Researcher: The target is a tetracycline repressor TetR C-terminal domain-containing protein from Hyphomicrobiales.

Target sequence: MSEKALLLEARLATLEYMLQRLYMITYASNKTPEETIRAAHSAILEKRRTERWPTKDPAQAALASGAFEDSFAEFLSGLELMLEDQGLLKK

Starting nanobody, numbered sequentially rather than by an antibody scheme: QVQLVESGGGLVQAGGSLRLSCAASGFTLRRYKTAWYRQAPGKEREWVAAIYRVDGYTRYADSVKGRFTISRDNAKNTVYLQMNSLKPEDTAVYYCNVIGSYGRLLTDEYWGQGTQVTVSA

Co-folded model of the target and the binder:
């Protein structure tokens, strides 16, 4: 019940953090220009604004689509904060 | 010393407008996600709007979409909430919240003291 939800949240937080670090390492290894990083992230987020969550229930579709957009915005914002803290993006 | 100060609240008639300000000192708002929350008497605090670090992306609660606009002025280190077409049910204390995080791992969190908005019928 709430224990299962907490365990799932912990796993998701772990995966998000490790993926953010992977992106950071990849950008650093490739010496990806800051402008390219920001453009890529903006393009990813813009694409999510037009996507619909696949479900038959219109109310669930609206809720899930909003949560999907929020999840991408959260992930990319956290990634950019991490990049800035590591000197790969300007403050 | 880190501070968030909300201002711009007041008493307004239904259909009117107010602009709330959240001014930060001691840190740069642009780095973080800023959100507005509100709390009516006897109710739980509810999210209203957010502006994200990435590309200034904005999100709104369904109850305020089309009426409220969140924005950020980086030169003034201030986030605004423009509230139009106000309704009595918008009556609440409005709080500014700033969060820095790597995904779900919080690095920073700040709250303002709140500003009262009262909308009369």
């Amino acid at each position: 019940m709430s224990e299962k939800a907490l365990l799932l949240e912990a796993r998701l937080a772990t995966l998000e953090y490790m993926l953010q670090r992977l992106y950071m390492i990849t950008y650093a290894s490739n010496k990806t220009p800051e402008e390219t990083i920001r453009a890529a992230h903006s393009a990813i987020l813009e694409k999510r604004r037009t996507e619909r969550w696949p479900t038959k229930d219109p109310a669930q579709a609206a809720l899930a689509s909003g949560a999907f957009e929020d999840s991408f915005a959260e992930f990319l914002s956290g990634l950019e904060l991490m990049l800035e803290d590591q000197g790969l993006l300007k403050k | 010393q880190v501070q968030l100060v909300e201002s711009g609240g007041g008493l307004v008639q239904a259909g009117g407008s107010l602009r709330l300000s959240c001014a930060a000192s001691g840190f740069t708002l642009r780095r973080y996600k800023t959100a507005w929350y509100r709390q009516a008497p006897g109710k739980e605090r509810e999210w209203v709007a957010a502006i994200y670090r990435v590309d200034g992306y904005t999100r709104y609660a369904d109850s305020v979409k089309g009426r409220f606009t969140i924005s950020r002025d980086n030169a003034k280190n201030t986030v605004y909430l423009q509230m139009n077409s106000l309704k009595p049910e918008d009556t609440a204390v409005y709080y500014c919240n700033v969060i820095g995080s790597y995904g779900r791992l919080l690095t920073d969190e700040y709250w303002g003291q709140g500003t009262q908005v009262t909308v009369s019928a």

Modeller: All structures here, and all gains, losses or ties in binding, are computed rather than measured.

Researcher: The first candidate carries R59Y and Y102D. In the binder's CDR2, R59 forms salt bridges with target E69 and D70 and hydrogen bonds to the G66 backbone. In CDR3, Y102 lies against target Y17, L81 and M82 and hydrogen bonds to D85. What happens?

Modeller: Predicted affinity decreases sharply, and no reliable binding arrangement emerges. Removing a positive charge and adding a negative one probably suits this acidic surface poorly, though neither substitution can be blamed alone.

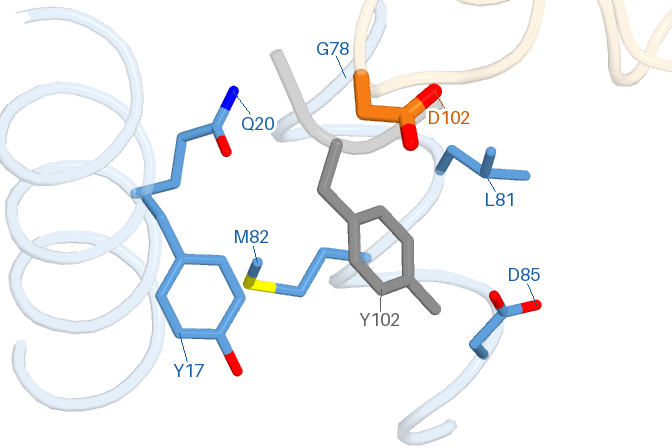
Y102D overlaid on the earlier pose near target Y17, L81, M82 and D85, with the old side chain gray, the new one orange and target residues blue. Here and below, any dashes link polar atoms that lie close in one sampled model; the text goes by what most predictions agree on, which may be fewer bonds.

Researcher: What about R31W, Y32Q and Y102H? In CDR1, R31 pairs with target E84 and D85, and both it and Y32 touch target L81, as Y102 does.

Modeller: This candidate underperforms badly in silico, again without a dependable pose. It alters three residues around target L81 at once, which may strip too much from one patch.

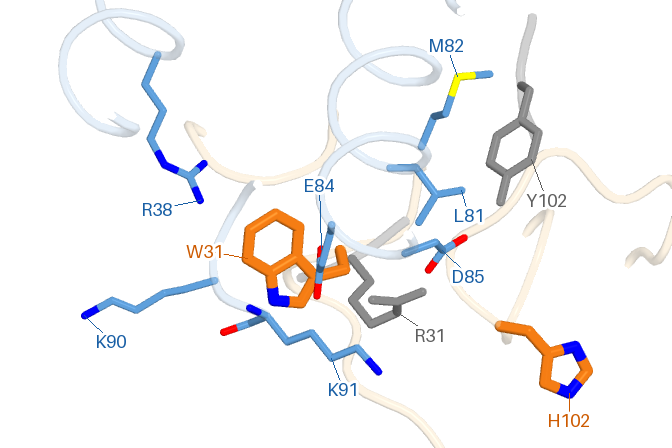
R31W and Y102H overlaid on the earlier pose, near target L81, M82, E84 and D85.

Researcher: Take R59S with L105F. R59 has its salt bridges, and L105 in CDR3 touches target Y17.

Modeller: Predicted binding is stronger, so this becomes the working design. S59 hydrogen bonds to target D70, which binder Y57 now also reaches, and F105 stays against target Y17. The larger ring may offer more nonpolar contact, but the two effects are not separated.

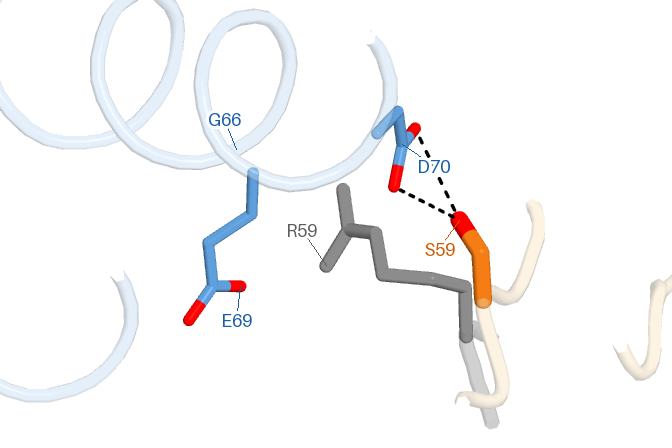
R59S beside target G66, E69 and D70.

Researcher: How do Y52R and Y102W fare? Y52 in CDR2 rests on target A73 and E74, and Y102 still occupies the patch around target Y17 and L81.

Modeller: They are expected to hurt. The binder shifts, with R52 pairing with target E69 and D70 but also approaching the positive R49, and W102 touching target A13. CDR1 loses contacts with target L81 and E84. Those losses and the repulsion may outweigh the new salt bridges.

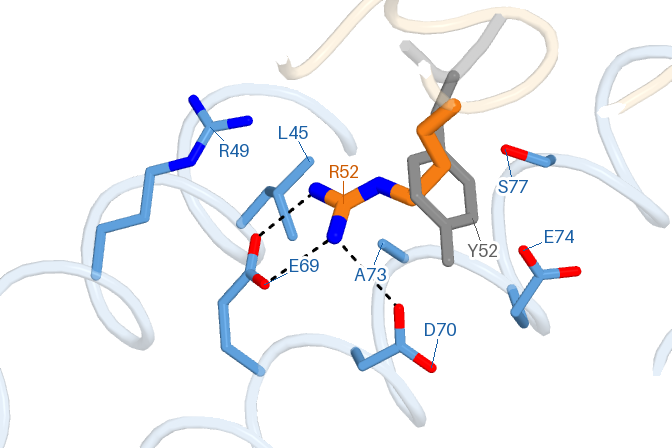
Y52R near target R49, E69, D70 and A73.

Researcher: And Y102F alone? It removes the hydroxyl from the residue that hydrogen bonds to target D85.

Modeller: Predicted affinity increases, and F102 is carried forward. The pose shifts, placing the ring against target A13 and Y17, while binder K33 and Y52 gain a salt bridge and a hydrogen bond, respectively, to target D70. CDR1 gives up contacts here too. A plain ring seems to suit this fairly nonpolar spot, and the new seating may contribute.

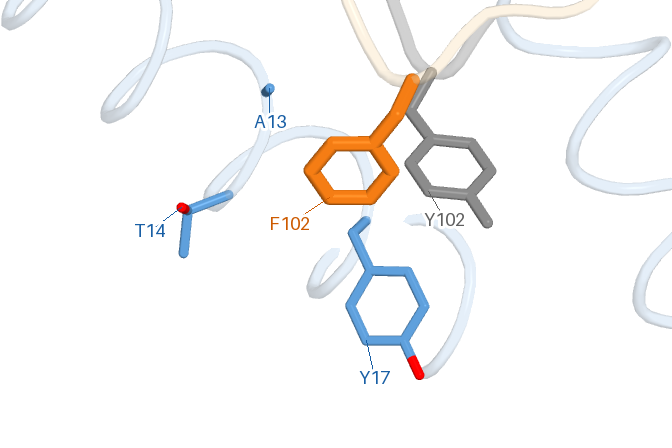
Y102F near target A13, T14 and Y17, with the old binder overlaid on the new pose.

Researcher: What does the reversal F105L do? In the present pose, F105 covers target L6, E9, A10 and A13.

Modeller: Predicted binding is much weaker. Leucine retains only target E9 and A10. Alanines leave room along a helix face, and the broad ring plausibly fills it better.

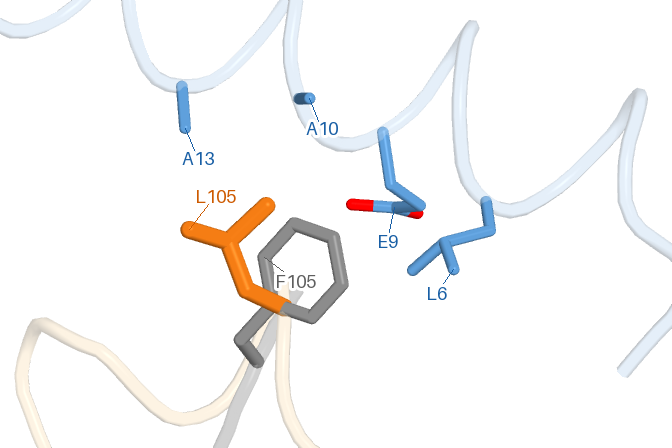
F105L against target L6, E9, A10 and A13.

Researcher: Consider D55N with S59R. D55 in CDR2 pairs with target R38 but also sits against the like-charged E80. S59 only grazes target R49 and E69.

Modeller: The pair outperforms the working design in silico and replaces it. N55 touches target S77, and R59 recovers its links to target G66, E69 and D70. Relieved repulsion and restored salt bridges could both contribute. The earlier gain may therefore have come despite R59S.

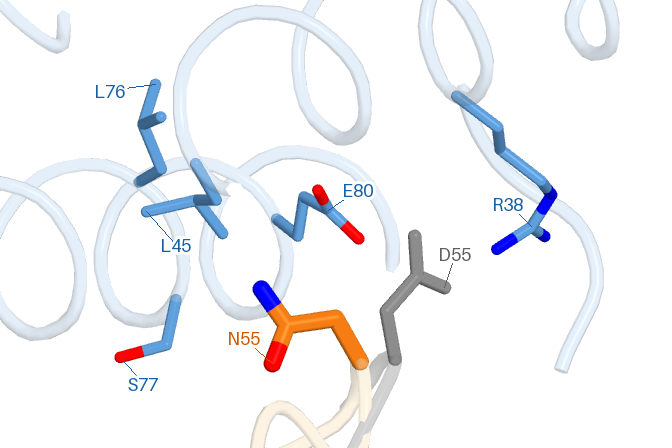
D55N near target R38, S77 and E80.

Researcher: Now R53K, N55F and L106V. In CDR2, R53 touches target S77 and L81, and N55 touches S77. L106 in CDR3 has no lasting contact with the target.

Modeller: Together they are predicted to strengthen binding, and all three join the working design. K53 keeps the same partners, and V106 still has none. F55 nestles among target I37, R38, E80 and L89, with a backbone hydrogen bond to E80. Burying the ring against nonpolar side chains and the stems of charged ones is a plausible reason, though no substitution is isolated.

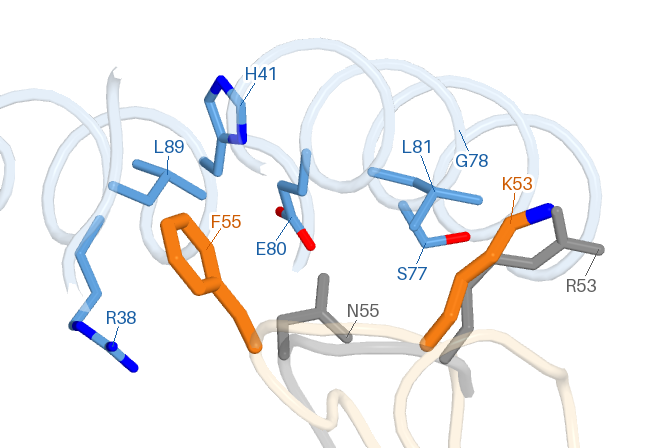
N55F and R53K near target R38, S77, E80, L81 and L89.

Researcher: What follows from R30W and R104T? R30 in CDR1 forms a salt bridge with target E84, and R104 in CDR3 leans on target E9.

Modeller: Predicted affinity decreases steeply. W30 touches target E84 without a salt bridge, and T104 hardly reaches E9. The pose moves, and binder Y57 loses its hydrogen bonds to target L45 and R49. Giving up two positive charges beside glutamates is probably costly.

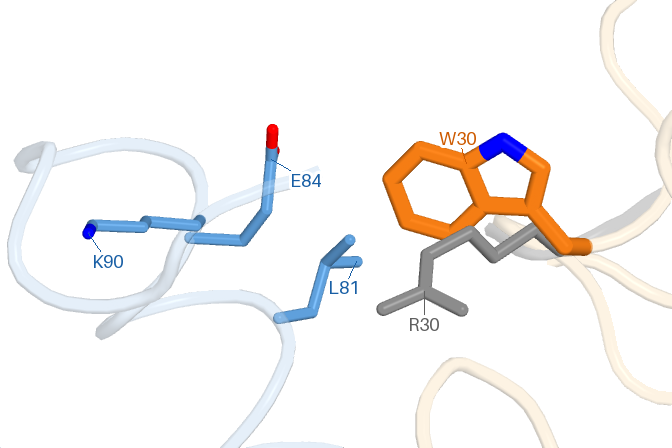
R30W near target L81, E84 and K90.

Researcher: How about Y57F? This CDR2 tyrosine touches target L45, R49, E69 and A73, and hydrogen bonds to R49, E69 and the L45 backbone.

Modeller: It is predicted to weaken binding. F57 keeps the same neighbours but none of the hydrogen bonds. A large ring with no polar group may sit poorly between charged side chains.

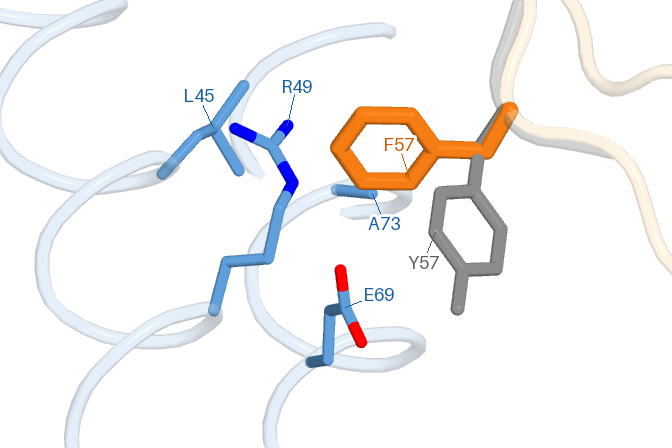
Y57F among target L45, R49, E69 and A73, with the old binder overlaid on the new pose.

Researcher: Does F105M change anything? It replaces the ring spanning target L6, E9, A10 and A13.

Modeller: Predicted binding is about the same, and F105 stays. Methionine touches only target E9 and A10, just as leucine does, so the contacts do not explain their different outcomes. Its flexible, unbranched chain may fit more easily, and a ring does not appear essential.

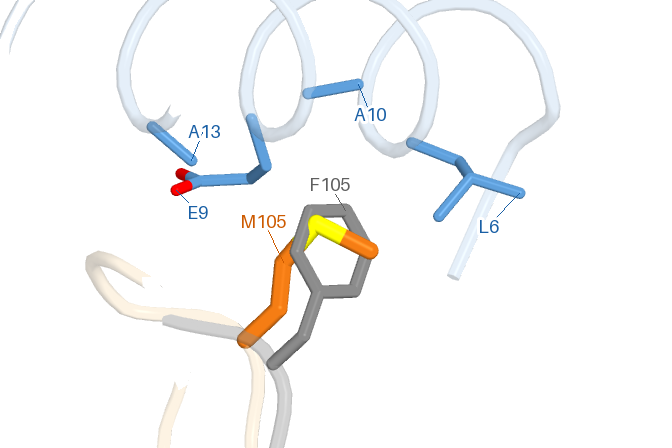
F105M against target L6, E9, A10 and A13.

Researcher: Suppose we combine K53Y and R104G. K53 lies along target S77 and L81, and R104 along target E9.

Modeller: That underperforms in silico. Y53 keeps both neighbours and adds hydrogen bonds to target E74 and S77, but G104 makes no stable contact. Losing two positive charges, or loosening CDR3 with glycine, could cancel those additions.

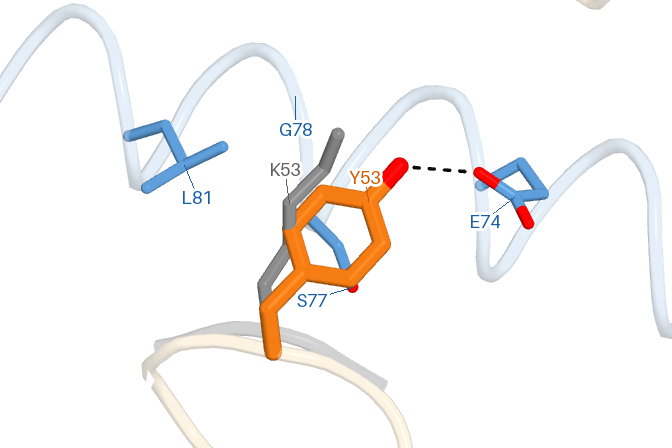
K53Y near target E74, S77, G78 and L81.

Researcher: What about R31F by itself? R31 currently touches target L81 and pairs with D85.

Modeller: It is expected to hurt a great deal. F31 still touches target L81, but the salt bridge is gone, and binder Y57 loses hydrogen bonds to target L45 and R49. Arginine seems suited to both jobs here, with its stem against the leucine and its charge beside the aspartate.

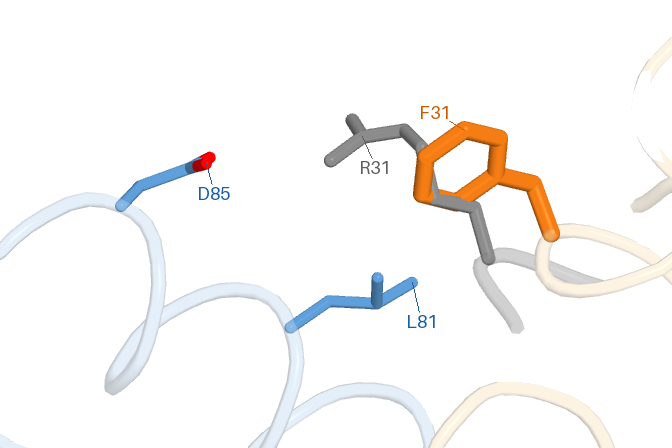
R31F beside target L81 and D85.

Researcher: And R31T with F55Y? R31 holds that same salt bridge, while F55 sits among target I37, R38, E80 and L89.

Modeller: Predicted binding is weaker. T31 keeps target L81 but cannot pair with D85. Y55 loses target I37 and the backbone hydrogen bond to E80. The missing charge fits the R31F result, so the added hydroxyl is not necessarily at fault.

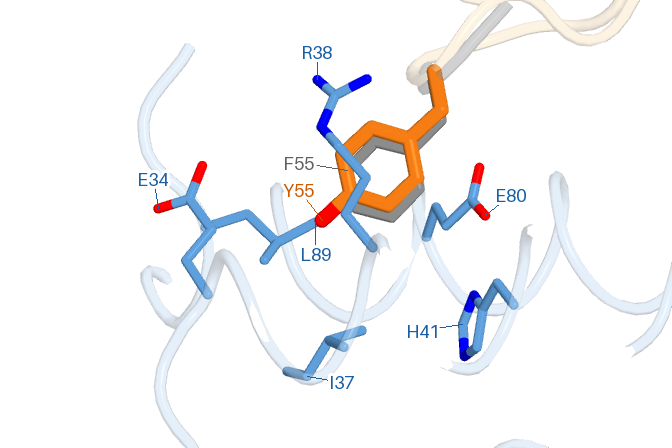
F55Y near target I37, R38, E80 and L89.

Researcher: Take F55K with G103Y. F55 occupies the site by target I37 and L89, and G103 in CDR3 just brushes target A13 and E16.

Modeller: Predicted affinity decreases. K55 hydrogen bonds to target S42 and touches E80, but leaves the nonpolar partners. Y103 reaches target A13, E16, Y17 and Q20, while binder F102 loses its hold on A13 and Y17. The new ring apparently displaces its neighbour, so either substitution could be costly.

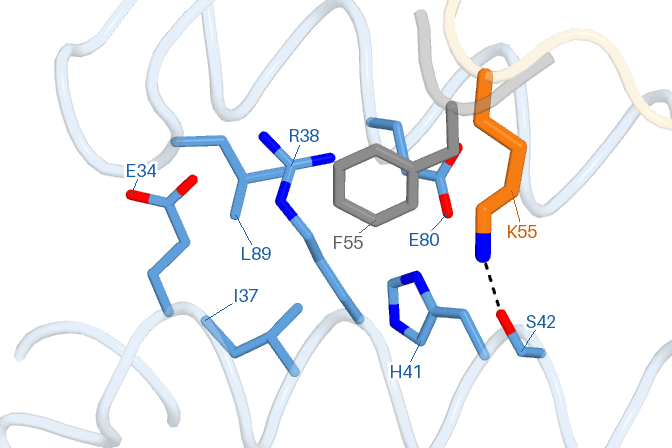
F55K near target I37, R38, S42, E80 and L89.

Researcher: How do Y52D and K53R compare? Y52 hydrogen bonds to target D70 and rests on A73 and E74. K53 touches target S77 and L81.

Modeller: They are predicted to weaken binding. D52 lands near the like-charged target E74, and the pose shifts. R53 pairs with E74, but binder K33 loses its salt bridges to both D70 and E74. Arginine at 53 appears in earlier working designs, so the aspartate is the likelier cause.

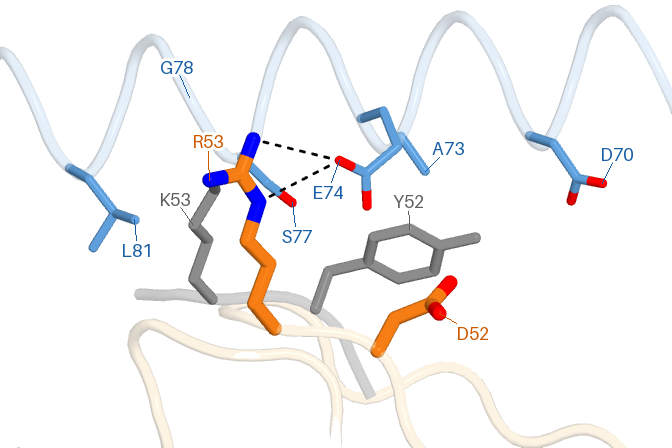
K53R and Y52D near target D70, A73, E74 and S77.

Researcher: What if Y52I alone replaces that tyrosine over target D70, A73 and E74?

Modeller: It underperforms by a wide margin in silico. I52 only skims target S77, and the link between binder K33 and target D70 disappears. A shorter, branched side chain seems unable to reproduce the tyrosine's flat contact or its hydrogen bond.

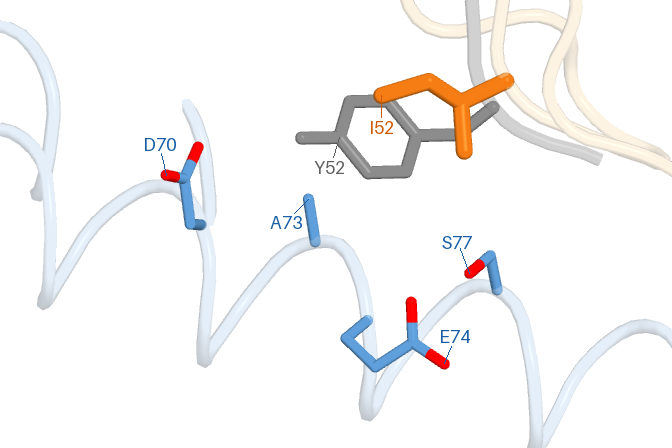
Y52I near target D70, A73, E74 and S77.

Researcher: And Y57T? It removes the tyrosine that hydrogen bonds to target L45, R49 and E69.

Modeller: Predicted affinity is essentially unchanged, and Y57 stays. T57 touches only target L45, so those hydrogen bonds appear dispensable. The contacts do not explain why threonine is tolerated when phenylalanine is not. Perhaps a small polar residue avoids burying charged groups without a partner.

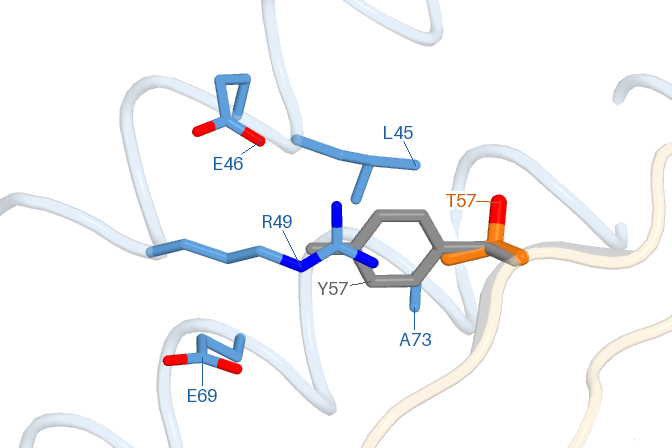
Y57T near target L45, R49, E69 and A73.

Researcher: What about Y52F with F55S? Y52 bonds to target D70, and F55 contacts target I37, R38, E80 and L89.

Modeller: The combination is expected to hurt. F52 lies on target A73, E74 and S77 without the bond to D70, and S55 keeps only a hydrogen bond to target E80. Either the missing hydroxyl or the missing ring could account for it.

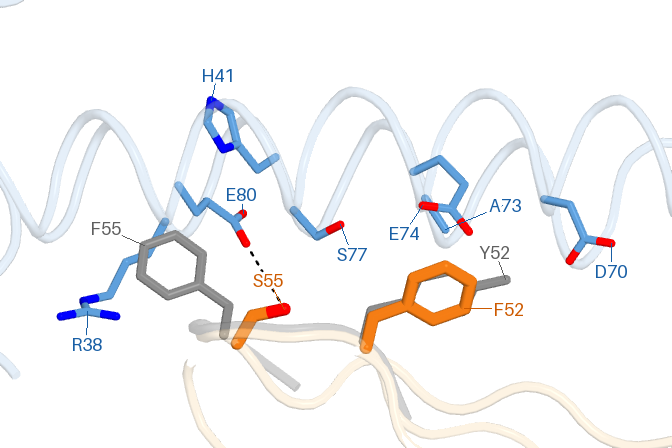
Y52F and F55S near target R38, D70, A73, E74 and E80.

Researcher: Which design is best overall?

Modeller: The working design reached with R53K, N55F and L106V. Relative to the start it carries R53K, D55F, Y102F, L105F and L106V. Its predicted binding is far stronger, and its interface is modelled with confidence.

Final sequence: QVQLVESGGGLVQAGGSLRLSCAASGFTLRRYKTAWYRQAPGKEREWVAAIYKVFGYTRYADSVKGRFTISRDNAKNTVYLQMNSLKPEDTAVYYCNVIGSFGRFVTDEYWGQGTQVTVSA

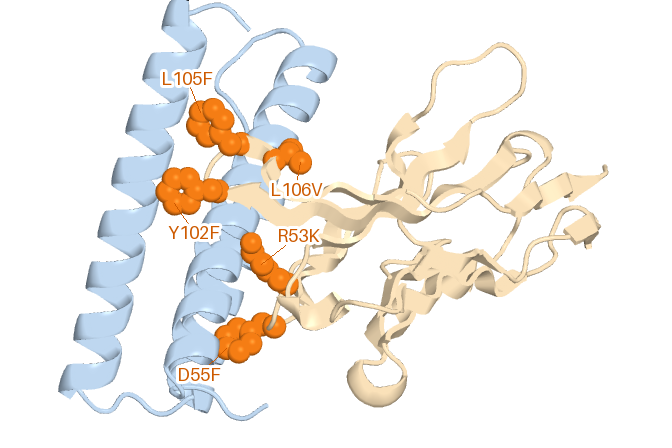
The final complex, with the target pale blue, the binder pale orange and side chains that differ from the start as orange spheres.

Researcher: What does this target want from a binder?

Modeller: The predictions favor positive side chains facing its acidic helix surface. Binder R30 and R31 meet target E84 and D85, K33 meets D70 and E74, and R59 meets E69 and D70. Of these, only R31 is tested alone.

They also favor well-fitted rings: binder Y52 over target A73 and E74 with a hydrogen bond to D70, F102 against target A13 and Y17, and, on evidence from combined substitutions, F55 by target I37 and L89. Position 105 takes phenylalanine or methionine, and position 57 takes tyrosine or threonine.

The predictions argue against leucine at 105, phenylalanine at 57 or 31, and isoleucine at 52. More tentatively, they disfavor acidic residues beside the target's carboxylates, removing R104 and crowding F102 with a bulky neighbour. Extra contacts alone do not ensure stronger predicted binding, especially when they cost existing ones.